Interviewer: What chemical problem does this site pose?

Designer: A binder must cover exposed hydrophobic side chains while accommodating the charged groups, mostly acidic, around them. The target is the CID domain of human pre-mRNA cleavage complex 2 protein Pcf11, and the binder is an antibody Fv. Every structure and outcome here is computed, not measured.

Interviewer: The target sequence is: AREDACRDYQSSLEDLTFNSKPHINMLTILAEENLPFAKEIVSLIEAQTAKAPSSEKLPVMYLMDSIVKNVGREYLTAFTKNLVATFICVFEKVDENTRKSLFKLRSTWDEIFPLKKLYALDVRVNSLD

The starting Fv is: VH: QVQLQESGPGLVKPSETLSLTCTVSGFSVSKHFLHWVRQAPGKGLEWLGVIYYKGRTNYNTPFTSRLTISVDTSKNQFSLKLSSVTAADTAVYYCARLVTKNGDHWGQGTLVTVSS VL: EIVLTQSPDFQSVTPKEKVTITCRASQSVSNGLHWYQQKPDQSPKLLIKHATTLESGIPSRFSGSGSGTDFTLTINSLEAEDAATYYCQQGFDLPYTFGQGTKLEIK

Structure prediction before any mutation:
Amino acid sequence: AREDACRDYQSSLEDLTFNSKPHINMLTILAEENLPFAKEIVSLIEAQTAKAPSSEKLPVMYLMDSIVKNVGREYLTAFTKNLVATFICVFEKVDENTRKSLFKLRSTWDEIFPLKKLYALDVRVNSLD
Amino acid sequence: QVQLQESGPGLVKPSETLSLTCTVSGFSVSKHFLHWVRQAPGKGLEWLGVIYYKGRTNYNTPFTSRLTISVDTSKNQFSLKLSSVTAADTAVYYCARLVTKNGDHWGQGTLVTVSS
Amino acid sequence: EIVLTQSPDFQSVTPKEKVTITCRASQSVSNGLHWYQQKPDQSPKLLIKHATTLESGIPSRFSGSGSGTDFTLTINSLEAEDAATYYCQQGFDLPYTFGQGTKLEIK
Repeated sequence: AREDACRDYQSSLEDLTFNSKPHINMLTILAEENLPFAKEIVSLIEAQTAKAPSSEKLPVMYLMDSIVKNVGREYLTAFTKNLVATFICVFEKVDENTRKSLFKLRSTWDEIFPLKKLYALDVRVNSLD
Repeated sequence: QVQLQESGPGLVKPSETLSLTCTVSGFSVSKHFLHWVRQAPGKGLEWLGVIYYKGRTNYNTPFTSRLTISVDTSKNQFSLKLSSVTAADTAVYYCARLVTKNGDHWGQGTLVTVSS
Repeated sequence: EIVLTQSPDFQSVTPKEKVTITCRASQSVSNGLHWYQQKPDQSPKLLIKHATTLESGIPSRFSGSGSGTDFTLTINSLEAEDAATYYCQQGFDLPYTFGQGTKLEIK
């Protein structure tokens, strides 16, 4: 049950290689259906942001965004834990156009993530930019 | 080795229902986006619809009233039914799993002719 | 529905020439644009995925460029075996759509 759900999620997650609305929506629905395994699924998504090629990192960040906005609950708490590290890891490794997209994504988070966490994120991004 | 294979009658009478089955090996039909695409003789490719997770479907607008795509997980198959066919529905029909990290996979196609 | 418009519809080309085929989307499809080759009586064959990524096993004379709404397929130094019909296809949003096709013939 748990192992099967995570294996299936990981397999579909690895196929998210471009900004595909249907794919992101499906992975968001799967995340909601596997809410009891939220910590494990968040870990899979965070690992994918690290291991994906630079050109494939942004769609995974859009998936995180979709899950926190459309499912929330345990996913919001779990993603918040490593939010700064995850964002910075991606920000450091992508091109300028992708950084613009990340800034736009960040701009939608003021009412989603805790403001203290977002402040820490913004300080780290400013020190690297 | 991923394979998709279309099967079904090659001749269908006008006003009846065109029915095709795609048999899949090398992956599970329940875990992927699975598409039907057709091509009328001498014409371009036309996307018909998709079935995916938990039997969710999306159909190309002209076909929403006539098209049904379904899945049979026990046989690892998915199917197409197109009701009220006319000569305009004569085409080669393809089943496909479109663009994954490992490329895409198409069946060989099957010609369905609508004729009295 | 996202409409894809290819240009030209038809081109007759001498071997070894450079060939350019364009695809314009009615709205942005990000990098969710793919290029297919289809020869008579065959299934479509994926050439370029994600606008610019060459599919495994496809000759390096094929390349893709663009993002958003304007995309180009280029064949550097056309070979006789490249005579085929070429289609762009968007996988950004449902319903998926194909361009009308571009037929290449060898002079």

How do they meet?

Designer: Numbering runs sequentially along each chain; binder residues carry VH or VL, and unprefixed residues are the target's. VH F33 and VH Y53 cover a helical patch around M26, while VH lysines pair with D8, E14 and E33. VL grips the stretch from T17 to P22.

Interviewer: Might swapping F to M at VH position 33 be expected to weaken binding?

Designer: No, predicted binding is similar, so the parent sequence stays. Methionine keeps H23 and M26 but lets go of P22, while new contacts to D15 and E33 appear elsewhere. A flexible hydrophobic chain seems an adequate substitute for the ring.

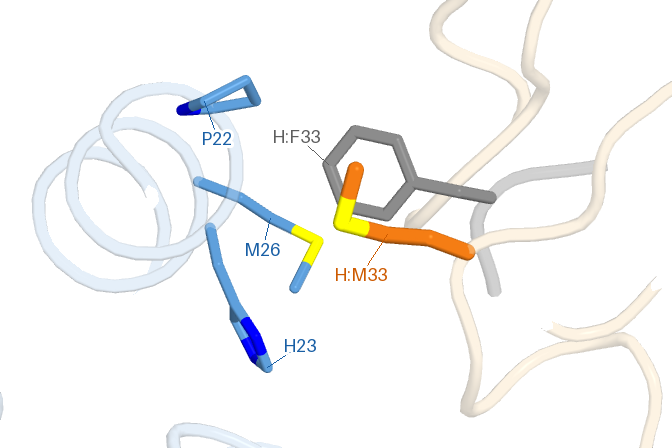
F to M at VH position 33 beside P22, H23 and M26, with the old side chain gray, the new orange and target residues blue. Only one of the repeated predictions is pictured each time, with dashes for its possible hydrogen bonds; the text follows the consensus of the predictions, so the two can differ.

Interviewer: Would H to V at VL position 34, with F to T at VL position 92, be a gain or a loss?

Designer: Neither, by prediction, and neither swap is kept. Valine loses F18; threonine gives up packing against N19 and K21 but retains the backbone hydrogen bond to K21. New contacts, including a salt bridge from VH R56 to E33, may compensate.

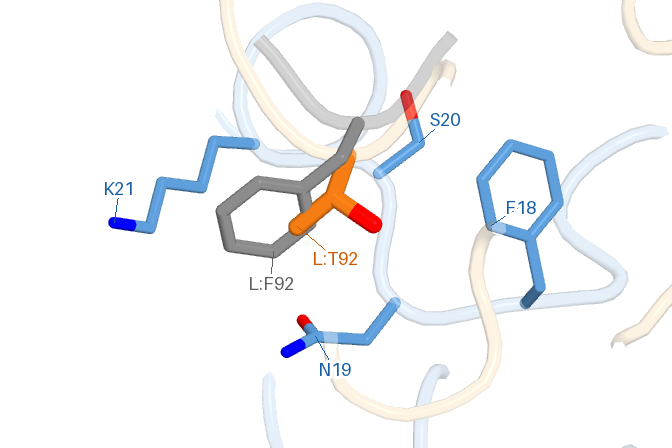
F to T at VL position 92, with F18, N19, S20 and K21.

Interviewer: Predict the outcome of Y to F at VH position 52, S to D at VL position 30 and G to A at VL position 91.

Designer: Complex formation is predicted to be favoured, and all three enter the parent sequence. VH F52 rests against M26, where tyrosine had no steady contact. VL D30 adds a hydrogen bond to N19, and the methyl of VL A91 meets F18, which glycine only grazed. Each plausibly tightens the fit, but their contributions cannot be separated.

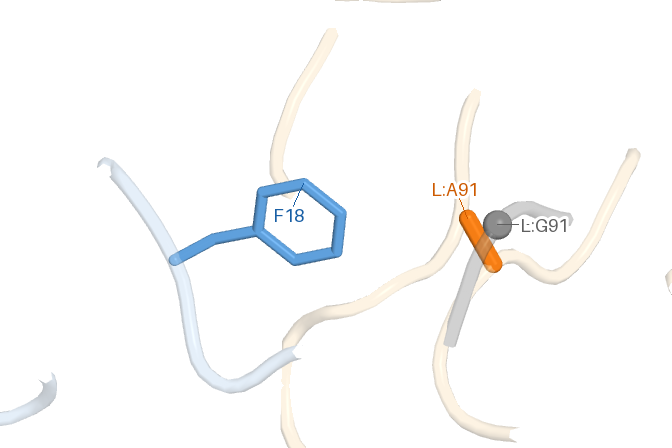
G to A at VL position 91, beside F18.

Interviewer: Would ordering K to R at VH position 101, with T to K at VL position 53, give me a better binder?

Designer: Yes, a better one is predicted, and both are kept. The VH lysine only paired with E14. Arginine bridges to E56, lies against T17, and hydrogen bonds to the E14 backbone and, through its own backbone, to D15. Its broad guanidinium group may suit this cluster of acceptors, though the round does not isolate it. VL K53 merely brushes E56.

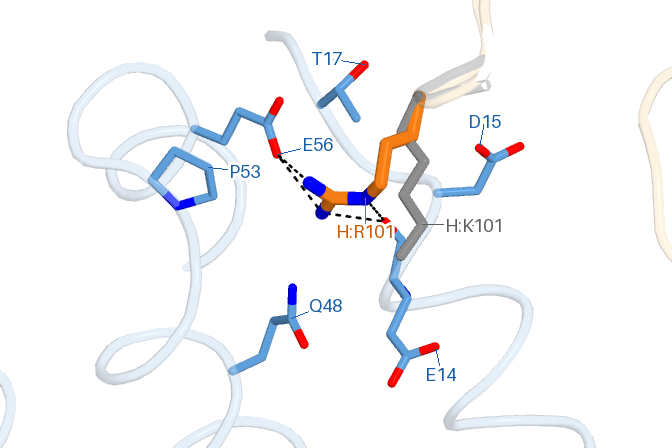
K to R at VH position 101, with E14, D15, T17 and E56.

Interviewer: Might T to I at VH position 100 bind more poorly?

Designer: Yes, poorer binding is expected, so threonine stays. It sits against D15, whereas isoleucine leaves that residue and hardly reaches F18. A purely hydrophobic chain may be a poor neighbour for the carboxylate.

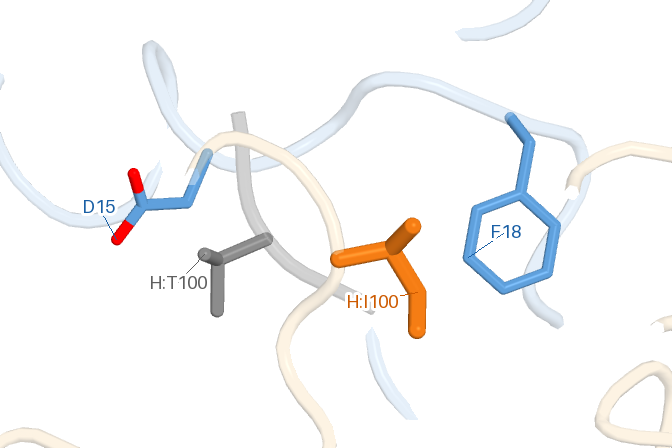
T to I at VH position 100, with D15 and F18.

Interviewer: Is Y to F at VH position 53, with R to Y at VH position 101, a gain or a loss?

Designer: A predicted loss, so both are dropped. VH F53 keeps M26 and L30 and adds S12. VH Y101 leans on E14 and D15 without arginine's hydrogen bonds or salt bridge, which looks the likelier cost.

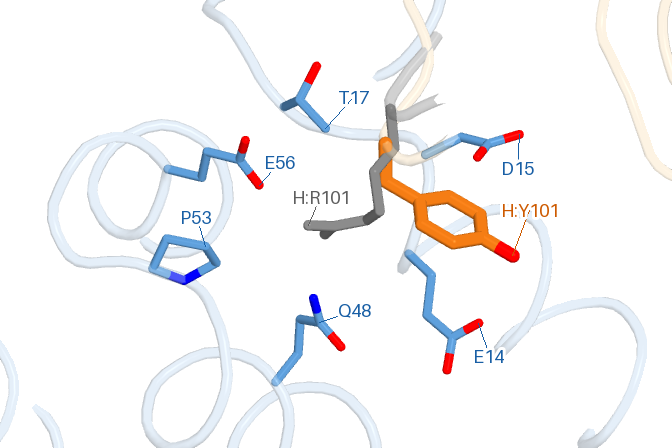
R to Y at VH position 101, with E14, D15, T17 and E56.

Interviewer: What do you predict for R to A at VH position 101 alone?

Designer: Complex formation should be disfavoured, and arginine remains. Only the backbone bond to D15 survives. VL K53 picks up E56 without rescuing the result, suggesting that the arginine side chain itself matters.

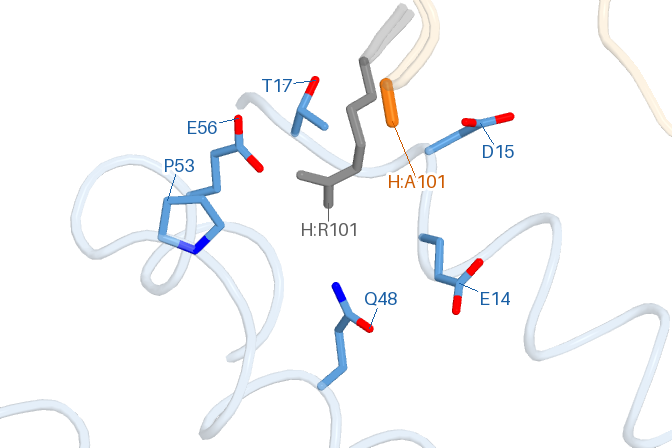
R to A at VH position 101, with E14, D15, T17 and E56.

Interviewer: Would F to Q at VL position 92 give me a better binder?

Designer: No, a far worse one is predicted, and it is discarded. Glutamine keeps the backbone bond to K21 and adds one to the N19 backbone, but loses the ring's packing on both. VH Y53 also slips off M26. Since threonine was tolerated in a paired swap, losing the ring cannot be the whole explanation.

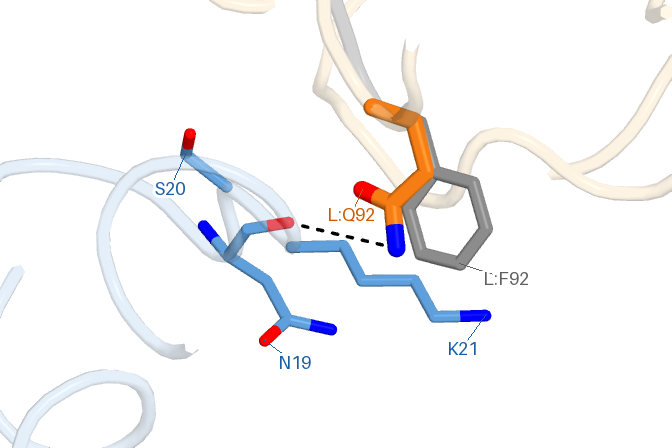
F to Q at VL position 92, with N19, S20 and K21.

Interviewer: Might G to A at VH position 55, with L to E at VL position 94, weaken binding?

Designer: Yes, weaker binding is expected, and the parent sequence stands. Like glycine, VH A55 makes no steady contact, and VL E94 still touches P22. Putting a charge against proline's nonpolar ring may be costly, or the VH loop may need glycine's flexibility; the contacts do not decide.

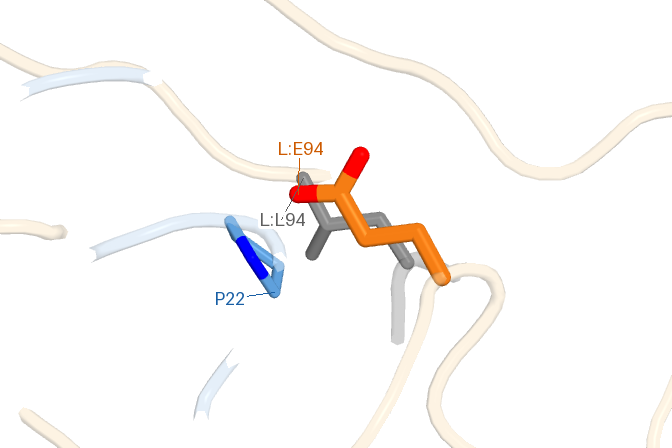
L to E at VL position 94, beside P22.

Interviewer: Gain or loss for T to G at VH position 100, G to S at VL position 32 and Y to V at VL position 96?

Designer: A large predicted loss; none is kept. The Fv docks differently, with these positions leaving D15, F18 and P22 to skim N126, V123 and Y119. No single swap can be blamed.

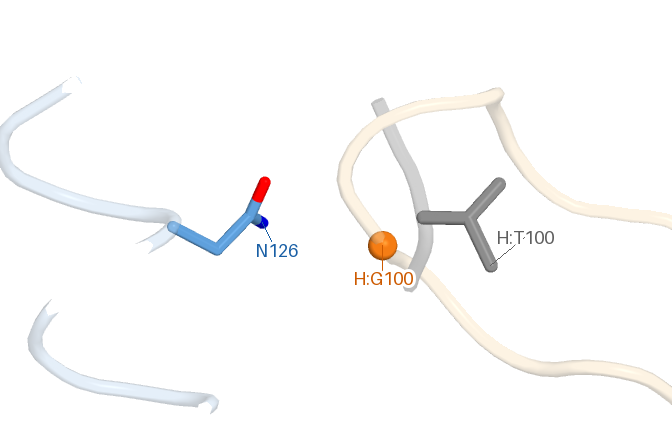
T to G at VH position 100 near N126, with the old binder laid onto the new pose.

Interviewer: Predict the outcome of just T to G at VH position 100 and G to S at VL position 32.

Designer: Complex formation is predicted to be strongly disfavoured, so the pair is dropped. VL S32 gains packing on F18 and a bond to the N19 backbone, but VH G100 scarcely meets D15, and VH R101 and VL H50 both lose T17. The large drop evidently does not require changing VL Y96.

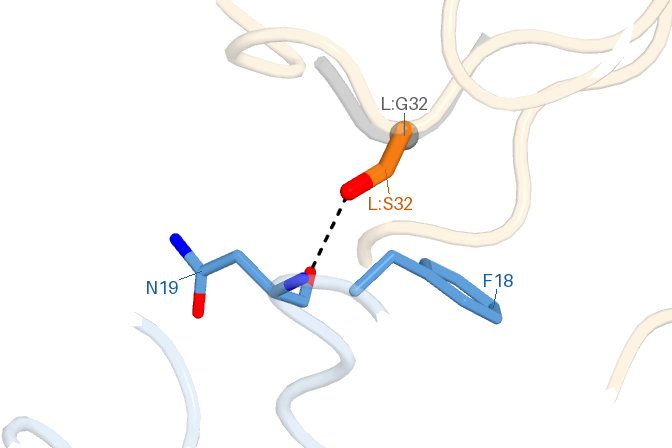
G to S at VL position 32, with F18 and N19.

Interviewer: Would ordering F to E at VL position 92 improve on what I have?

Designer: No, predicted binding is far worse, and phenylalanine stays. No reliable bound arrangement emerges, so there are no new contacts to interpret. Having K21 nearby apparently does not make an acid welcome.

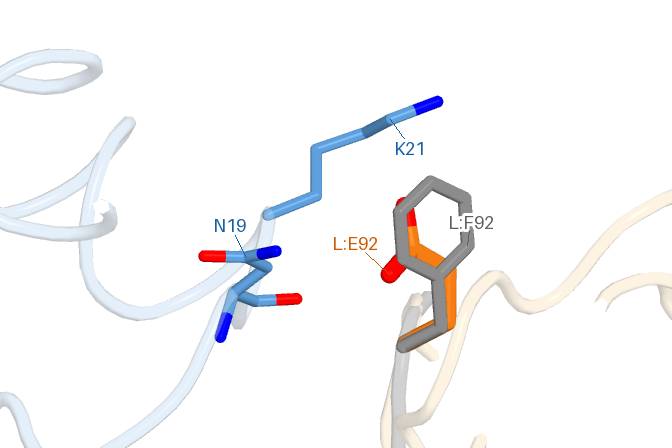
F to E at VL position 92, with N19 and K21.

Interviewer: Might R to Y at VH position 56, with H to S at VL position 50, bind more poorly?

Designer: No, it is expected to bind better, and both join the parent sequence. Tyrosine trades a salt bridge with E33 for a hydrogen bond and covers I29. Serine largely withdraws from T17 and F18, while VL N31 bonds to the N19 backbone and VL K53 pairs with E56. Either the added hydrophobic cover or room for VL to settle could explain it.

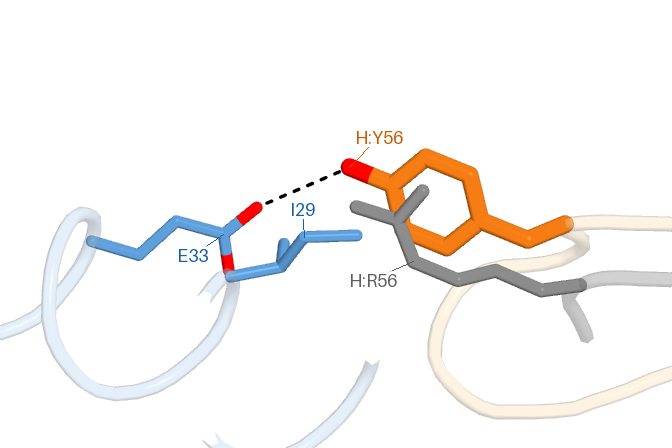
R to Y at VH position 56, with I29 and E33.

Interviewer: Would reverting K to T at VL position 53 be a gain or a loss?

Designer: Neither one is predicted, so lysine stays. Its salt bridge to E56 disappears, along with a few VH contacts. That bridge seems dispensable, perhaps because VH R101 already engages E56.

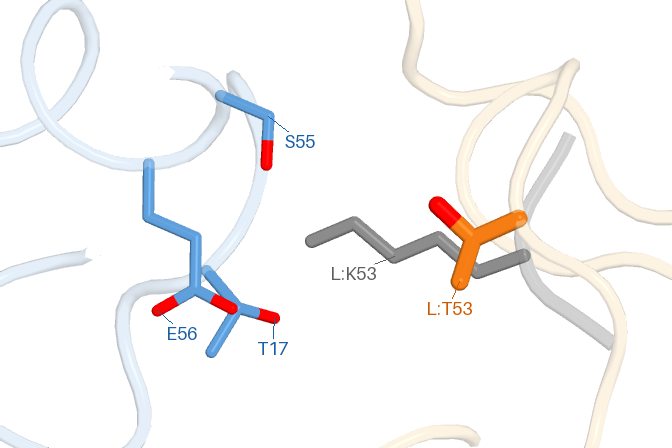
K to T at VL position 53, with T17, S55 and E56.

Interviewer: What is your prediction for T to K at VH position 100?

Designer: Complex formation should be slightly favoured, and the swap is kept. In this parent sequence threonine only grazes D15; lysine lies along it and forms a salt bridge. VH Y56 loses its hydrogen bond to E33, which may limit the benefit.

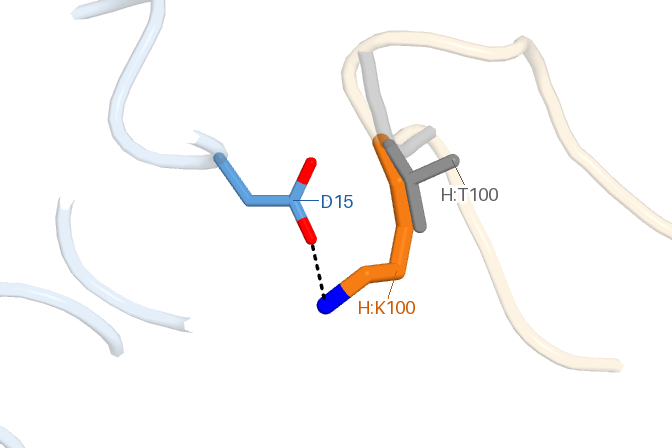
T to K at VH position 100, beside D15.

Interviewer: Would Y to R at VH position 53, with R to T at VH position 101, give me a better binder?

Designer: No, a worse one is predicted, and neither is kept. VH R53 pairs with E33 but abandons M26, I29 and L30, while VH K54 loses its own bridge to E33. VH T101 still hydrogen bonds to E14 and D15 but misses T17 and E56. Either swap could be responsible.

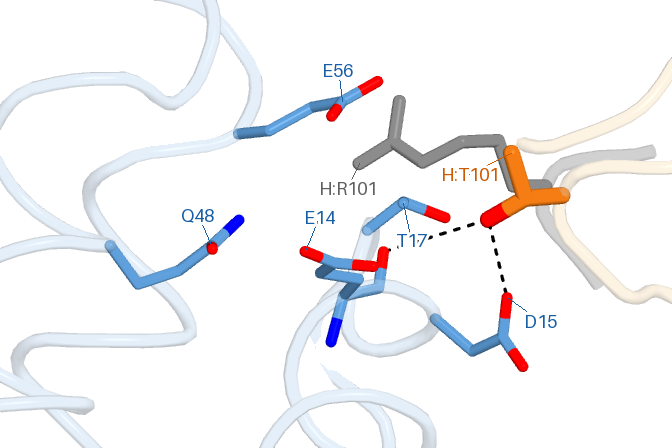
R to T at VH position 101, with E14, D15, T17 and E56.

Interviewer: Might K to R at VH position 31, with F to Y at VL position 92, weaken binding?

Designer: Yes, poorer binding is expected, so both are dropped. Arginine keeps the D8 salt bridge, and tyrosine keeps the contacts with N19 and K21. The contacts leave this result unexplained.

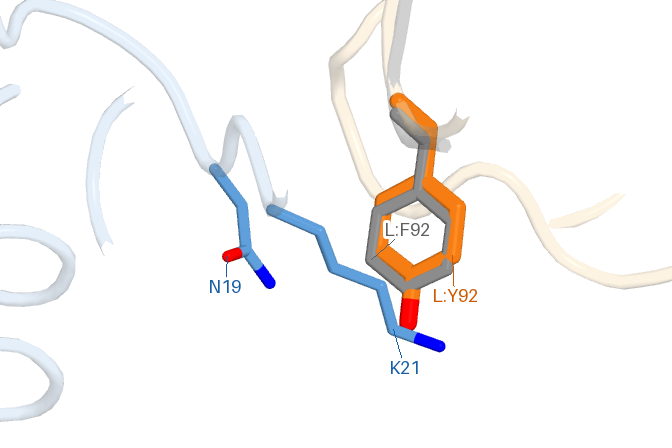
F to Y at VL position 92, with N19 and K21.

Interviewer: Which design comes out best?

Designer: The one from round fifteen, predicted to bind far better than the start, with a confidently modelled interface: VH: QVQLQESGPGLVKPSETLSLTCTVSGFSVSKHFLHWVRQAPGKGLEWLGVIFYKGYTNYNTPFTSRLTISVDTSKNQFSLKLSSVTAADTAVYYCARLVKRNGDHWGQGTLVTVSS VL: EIVLTQSPDFQSVTPKEKVTITCRASQSVDNGLHWYQQKPDQSPKLLIKSATKLESGIPSRFSGSGSGTDFTLTINSLEAEDAATYYCQQAFDLPYTFGQGTKLEIK

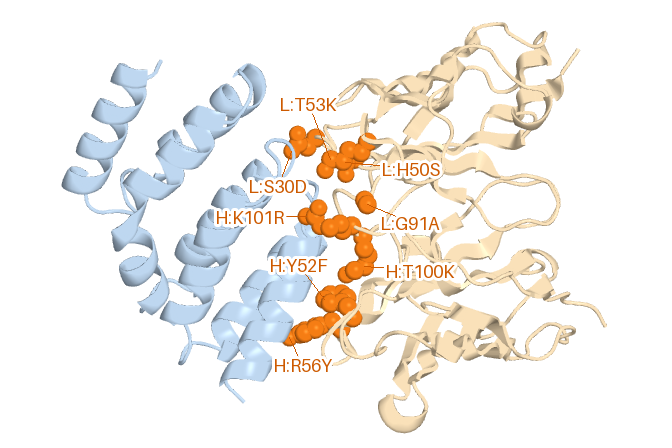
The whole final complex, target pale blue and binder pale orange, with side chains that differ from the start as orange spheres.

Interviewer: What does this target want from a binder?

Designer: The predictions favour positive VH side chains facing the acids: VH K31 at D8, VH K54 at E33, VH K100 at D15 and especially VH R101 spanning E14 to E56. They favour hydrophobic cover around M26, from VH F33 and VH Y53, though methionine also serves at VH position 33.

From F18 to P22, they favour small VL A91 against F18, VL D30 bonding to N19, VL F92 and VL D93 on K21, and nonpolar VL L94 on P22. They argue against glutamine or glutamate at VL position 92, isoleucine at VH position 100, combining VH G100 with VL S32, and giving up the reach of VH R101.